# Side-chain requirements of a minibinder for MraZ

The target was the bacterial transcriptional regulator MraZ.

Target sequence: MFIGRYEASVDPKGRVHLPAKIRDVLMKNFSPPLILTISDRCLSGYPAEQWLKKYEEIEASEYTPSKGDLLRAITENAAECPLKNGRILIPAWLREYAEIGRDVVIVGRIKKIEIWSVERHRRIEAAYDPEKLSKRLRELGF

Starting minibinder sequence: SPNTKEFYADARRNVRAVLERQLAKGAKPSPEALRKFARVMELASQISNARDQAEEDRLSEEADEVIDRLEALLKAEGNDAVLAELQRVLQ

The predicted pose of the binder on its target:
């Protein structure tokens, strides 16, 4: 499973070397490629099987008039990003959406990763100081 | 970048292991392919010891080119098992 917070650098062509632990989990517990998608304020990166599973769950859900347009939008806003020489290429349009520059934060989210601009990640990190987080974790049984 | 340096430190060892294992199985890469294997391992060492980001980026670009040429050469030679193993360890 993907866990943890990692800093990474994006090269001039838009490529990022995945942290070793993220690459190991992808190779050992899932398989490449990663499917990168728009997400709330960041990018989500799913192993292909996990992305397909999510798509199929939506496809199998109750019919609505807008479902076909939603499914099309989902596939249009995703990119297949193979792992090559330890790196993935983040397409320019996805970097623009997430405001990604040279430095990113990669966050494990169990069955996916997230790729954040440093600035956007700093804002959500500021919402939970260690004391608040510790209290909340105890309330949840951690 | 620590991620880049870590990848190439592992890559040097893993590429060497691929070559040794495939030679033991009777694979016969051409002398040119063997030189490119050596160049990849040399570049991997240089990248993991790069002094700054600009040197790391430059060497990584050269490694990409050499790896692409090595893969193409192995395919053209019919060394498909060697190619598949190389690609696996360089993901």
């Amino acid at each position: 499973m993907f866990i943890g917070r990692y800093e990474a650098s994006v090269d001039p062509k838009g490529r990022v070397h995945l942290p070793a632990k993220i690459r190991d989990v992808l190779m050992k517990n899932f398989s490449p490629p990663l499917i990168l998608t728009i997400s709330d304020r960041c990018l989500s990166g799913y192993p292909a099987e996990q992305w397909l599973k999510k798509y199929e769950e939506i496809e199998a859900s109750e019919y609505t008039p807008s479902k076909g347009d939603l499914l099309r939008a989902i596939t249009e806003n995703a990119a297949e990003c193979p792992l090559k020489n330890g790196r993935i290429l983040i397409p320019a349009w996805l970097r623009e959406y997430a405001e990604i520059g040279r430095d990113v934060v990669i966050v494990g989210r169990i069955k996916k990763i997230e790729i954040w601009s440093v600035e956007r990640h700093r804002r959500i990190e500021a919402a939970y100081d260690p004391e608040k987080l510790s209290k909340r974790l105890r309330e949840l049984g951690f | 970048s620590p991620n880049t340096k870590e990848f190439y430190a592992d890559a040097r060892r893993n590429v060497r292991a691929v070559l040794e294992r495939q030679l033991a199985k009777g694979a016969k890469p051409s002398p040119e392919a063997l030189r490119k294997f050596a160049r990849v391992m040399e570049l991997a060492s240089q990248i993991s010891n790069a002094r700054d980001q600009a040197e790391e980026d430059r060497l990584s670009e050269e490694a990409d080119e050499v790896i692409d040429r090595l893969e193409a050469l192995l395919k053209a030679e019919g060394n498909d098992a060697v190619l598949a193993e190389l690609q696996r360890v360089l993901q």

All structures here were computed rather than measured, so every effect on binding should be read as a prediction.

## The binder's C-terminus and third helix

The first candidate carried E61->L, L90->F and Q91->E, and was expected to be a weaker binder than the starting design, which remained the incumbent. Binder E61 had formed salt bridges with target K13 and R15. Binder L90 and Q91 had made backbone hydrogen bonds to target N85 and G86, with Q91 also resting against target M27 and L83. The mutant could not be placed reliably on MraZ. Removing a complementary charge and adding one beside nonpolar residues were both plausible costs.

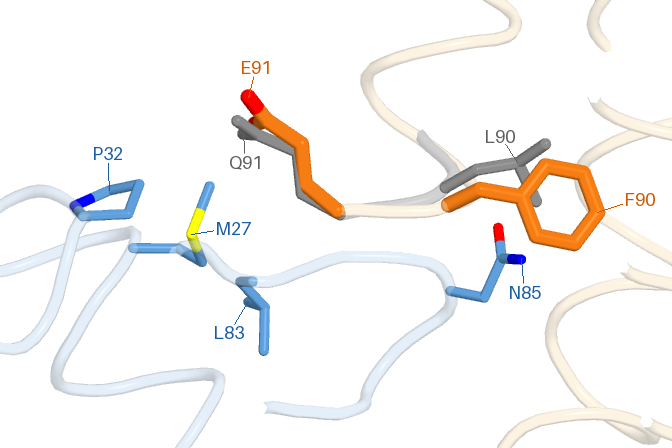
Binder Q91->E and L90->F are shown near target M27, P32, L83 and N85, with old side chains in gray, new ones in orange and target residues in blue. The close-ups each come from a single predicted structure, whose polar contacts are dashed; the text follows the consensus of the predictions, so the two can differ.

Pairing S60->A with I67->F was predicted to weaken binding. Binder position 60 only grazed target R87 with either side chain, while F67 packed against target N85, which isoleucine had scarcely reached. These contacts did not explain the decline, and neither mutation was kept.

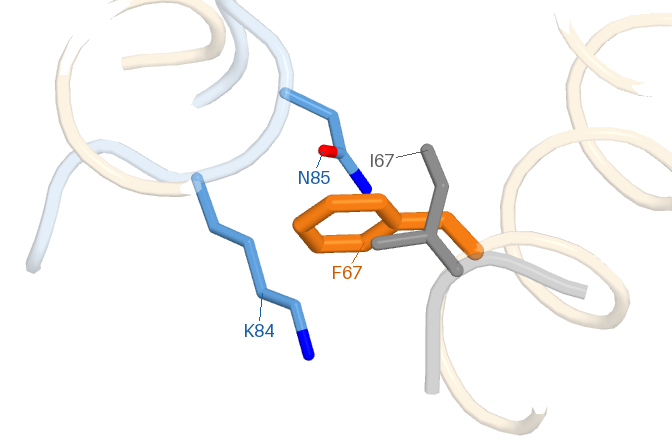
Binder I67->F is shown beside target K84 and N85.

The combination of F7->Y, A17->E and D57->E was superior by the score and became the incumbent. Binder Y7 lay against target H17, R23, N85 and G86, as phenylalanine had, and binder position 17 still had no stable partner. Binder E57 packed against target D11, whereas the shorter aspartate had only brushed target P12. The longer reach may have helped, as may a tyrosine hydroxyl in polar surroundings, but neither was tested alone.

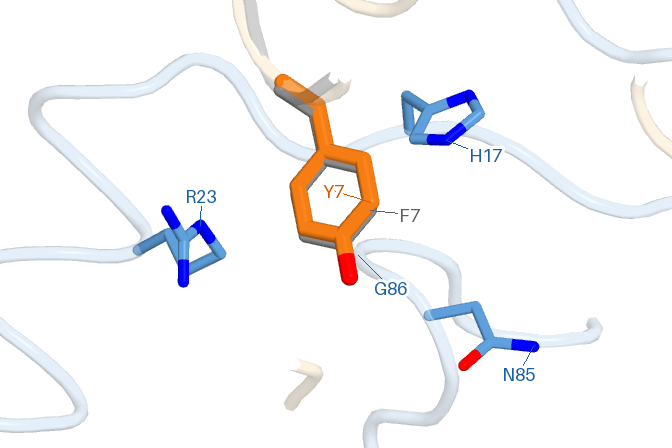
Binder F7->Y is shown among target H17, R23, N85 and G86.

Adding S60->V and Q91->M was predicted to strengthen binding, and both were carried forward. Binder V60 lightly touched target H17 as well as R87. Binder M91 preserved the glutamine's backbone hydrogen bond to target G86 and its packing against target M27 and L83. Methionine plausibly suited this nonpolar patch better than an amide, although the valine could also have contributed.

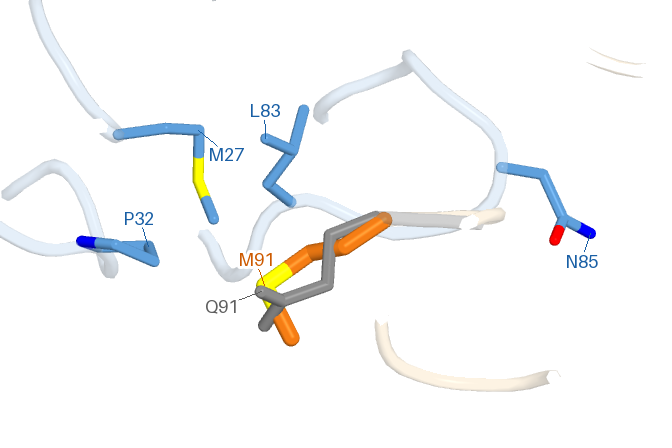
Binder Q91->M is shown with target M27, P32, L83 and N85.

## The surface around target H17 and N85

A candidate with E6->Q, Y7->L and D10->N was far inferior by the score and was discarded. In the incumbent, binder E6 packed against target A20, binder D10 skimmed target R23, and the Y7 ring spanned the site between target H17 and G86. No dependable model of the new complex emerged. Loss of the flat aromatic surface was a possible cause, inseparable here from the removal of two negative charges.

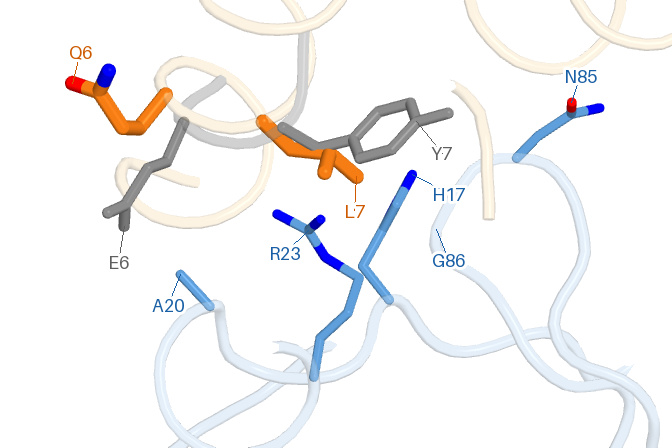
Binder Y7->L and E6->Q are shown near target H17, A20, R23, N85 and G86.

With E6->Y and Y7->M, the design was expected to be a much weaker binder, so the incumbent stood. The binding mode became uncertain, leaving unknown the fate of the contacts with target A20 and the tyrosine's site. Flexible methionine may have been a poor substitute for a rigid ring, and an aromatic residue one position earlier did not rescue the candidate.

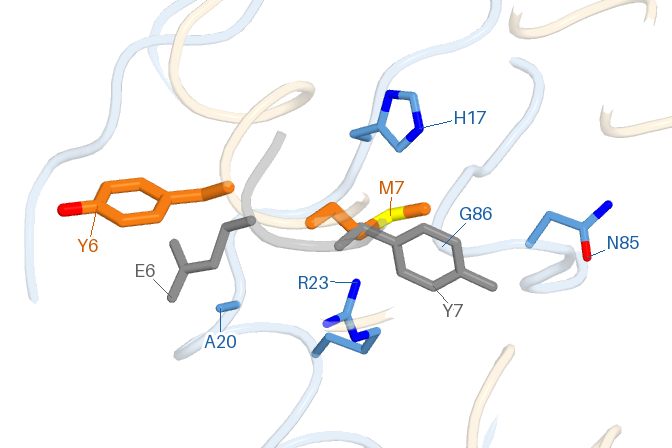
Binder Y7->M and E6->Y are shown with target H17, A20, R23, N85 and G86.

The single mutation L90->V was predicted to weaken binding greatly and was rejected. In this incumbent, the backbone of binder L90 hydrogen-bonded to both target N85 and G86, whereas valine kept only the bond to N85. Because these were main-chain contacts, the side chain probably acted indirectly. Shorter, beta-branched and less favorable in helices, valine may have altered how the end of the fourth helix met the target loop.

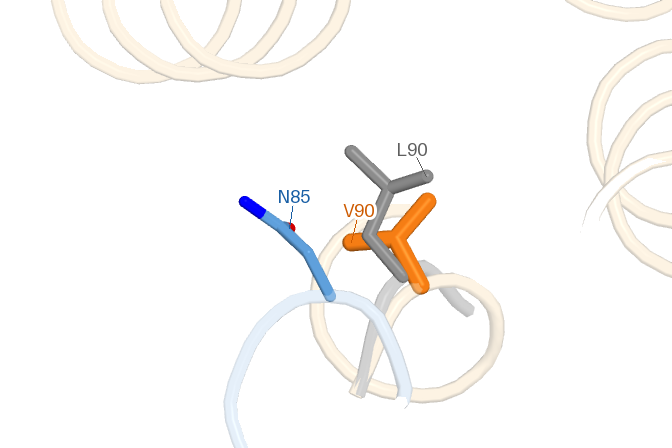
Binder L90->V is shown next to target N85.

Together, Y8->F, E57->K and E61->P were markedly inferior by the score, and none was retained. The incumbent's salt bridges, from binder E57 to target R102 and from binder E61 to target K13 and R15, disappeared. Binder F8 still brushed target H17 but no longer N85, while binder N3 gained a hydrogen bond to the backbone of target H17. Losing acids that faced basic residues was a likely penalty, and proline may also have distorted the third helix.

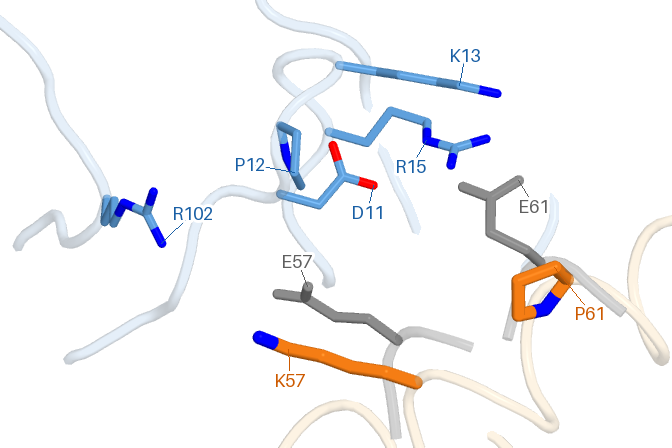
Binder E57->K and E61->P are shown opposite target D11, P12, K13, R15 and R102.

The candidate bearing Y7->W, I67->E and L90->K was expected to be a far weaker binder and was set aside. Binder W7 kept the tyrosine's partners, and binder E67 gained a hydrogen bond to target N85. However, binder positions 90 and 91 both lost their backbone bonds to target G86, M91 left target L83, and binder E6 left target A20. Either the bulkier ring or the lysine could have displaced the C-terminus.

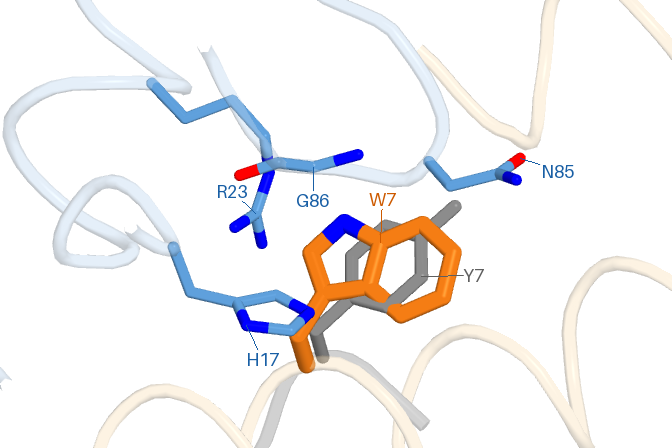
Binder Y7->W is shown among target H17, R23, N85 and G86.

On its own, Y8->W was predicted to strengthen binding, giving a new incumbent. Tyrosine had made only glancing contact with target H17 and N85, whereas tryptophan packed against both and hydrogen-bonded to H17. Binder V60 also settled against that histidine, although binder E6 lost its packing on target A20. The indole, with its broad face and NH donor, apparently filled space that tyrosine had left open.

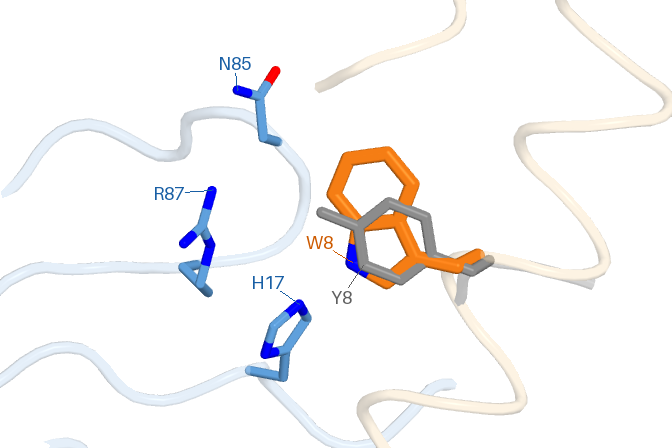
Binder Y8->W is shown with target H17, N85 and R87.

## The contacts near both ends of the binder

Introducing S1->T, T4->K and L90->M gave a candidate that was inferior by the score and was not adopted. Binder T4 had packed against and hydrogen-bonded to target H17, but lysine hardly reached it. The histidine also lost its bond to binder W8 and its packing with binder V60. Binder N3 exchanged a bond to the backbone of target E7 for one to A20, and position 1 drifted from target S9. Binder M90 kept the backbone bond to target N85. Disruption around H17 seemed to outweigh a new salt bridge between binder E71 and target K84.

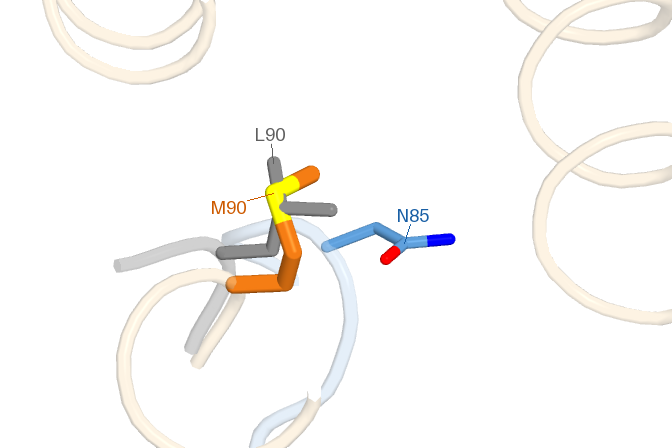
Binder L90->M is shown beside target N85.

The mutations S1->F, T4->H and M91->E were predicted to weaken binding substantially and were dropped. Binder F1 found no steady partner. Binder H4 preserved the threonine's contacts with target H17, but W8 lost its hydrogen bond there, and binder N3 lost its hold on target E7 and P19. Binder M91 had packed against target M27 and P32 and bonded to G86. Glutamate instead lay against target M27 and L83, with its backbone bonded to target R23. A carboxylate on this nonpolar patch was probably costly, even though binder E71 again paired with target K84.

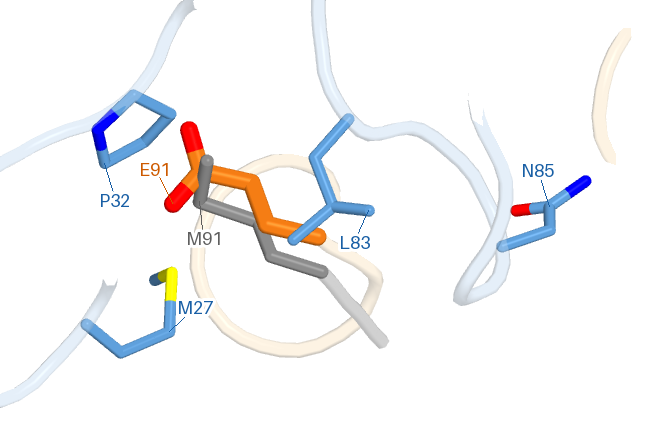
Binder M91->E is shown near target M27, P32, L83 and N85.

## The target's basic patch and neighboring loop

A design carrying E57->P, E61->A and D64->F was far inferior by the score, leaving the incumbent in place. Each replaced acid had formed salt bridges: E57 with target R102, E61 with target K13, and D64 with target R15 and R87. Binder D64 had also hydrogen-bonded to target N85. The mutant had no trustworthy bound arrangement, consistent with lost charge complementarity and perhaps a helix disturbed by proline.

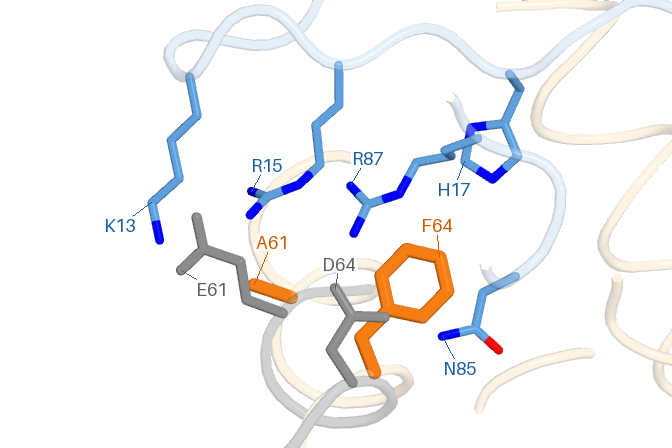
Binder D64->F and E61->A are shown facing target K13, R15, H17, N85 and R87.

Combining S1->V with L90->A was expected to yield a much weaker binder, and neither was kept. Binder V1 grazed target S9 as serine had. Binder A90 retained the backbone bond to target N85, but its neighbor M91 lost the bond to target G86. New contacts from binder E6 to target A20 and from binder E71 to target K84 did not compensate. As with valine, a smaller residue at position 90 may have supported the C-terminus less well.

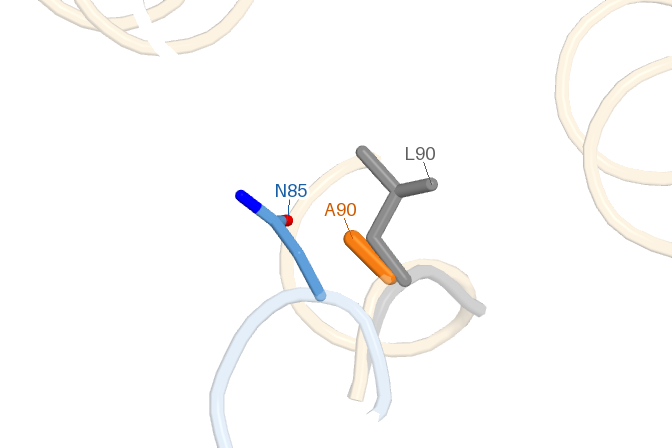
Binder L90->A is shown next to target N85.

Tested alone, Y7->V was predicted to weaken binding sharply, so tyrosine stayed. Valine still packed against target H17 but no longer against R23, N85 or G86, and binder M91 lost its backbone bond to target G86. Binder E6 and E71 again gained contacts with target A20 and K84, respectively. This isolated change suggested that the ring both covered its own site and helped to seat the binder's C-terminus.

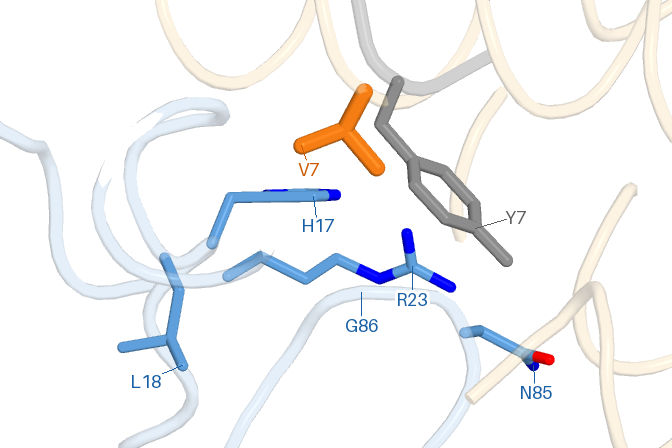
Binder Y7->V is shown among target H17, L18, R23, N85 and G86.

The candidate with W8->M, D64->N and M91->W was greatly inferior by the score and was rejected. It removed the indole that had engaged target H17, neutralized the acid between target R15 and R87, and enlarged the residue beside target M27 and P32. Each change could have been harmful, but the modeled complex was too uncertain to distinguish among them.

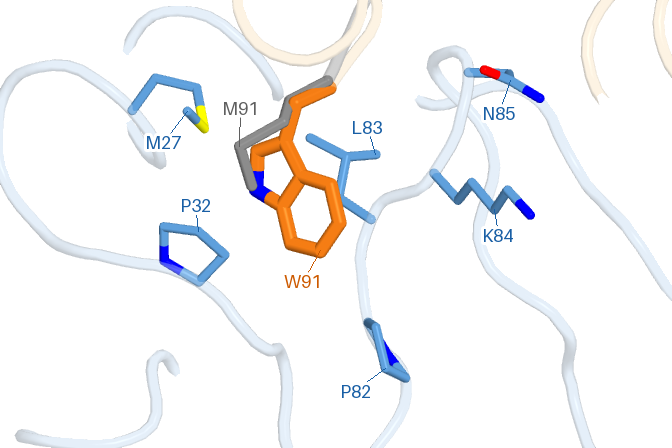
Binder M91->W is shown with target M27, P32, P82, L83, K84 and N85.

## The interface as a whole

The best design carried F7->Y, Y8->W, A17->E, D57->E, S60->V and Q91->M. It was expected to be a far stronger binder than the starting design, and its interface was modeled with confidence.

Final minibinder sequence: SPNTKEYWADARRNVREVLERQLAKGAKPSPEALRKFARVMELASQISNARDQAEEERLVEEADEVIDRLEALLKAEGNDAVLAELQRVLM

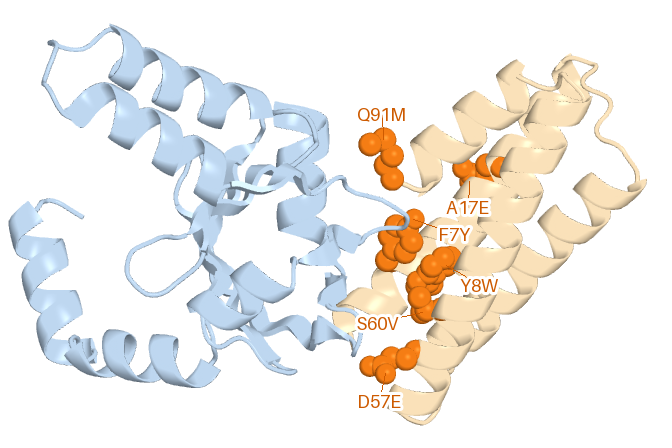
The final complex is shown with MraZ in pale blue, the binder in pale orange and the side chains that differ from the start as orange spheres.

The predictions favored a binder that surrounded target H17, using N3, T4, Y7 and W8 from the first helix and V60 from the third. The clearest evidence supported tryptophan at binder position 8 and tyrosine over valine at position 7. Candidates with leucine, methionine or tryptophan at position 7 also fared poorly, although each carried other mutations.

Along the third helix, the models favored acids at binder positions 57, 61, 64 and 68, facing target R102, K13, the R15 and R87 pair, and K84, respectively, though D68 was never varied. At the C-terminus they favored leucine at position 90 and a flexible, nonpolar methionine at 91, with backbone hydrogen bonds to target N85 and G86.

The changes to avoid, by these predictions, were shrinking binder position 7 or 90 and, less certainly, replacing T4, charging position 90 or 91, removing the interface acids or placing proline in the third helix. Extra contacts at the periphery did not make up for disturbing those with target H17 and the N85–G86 loop.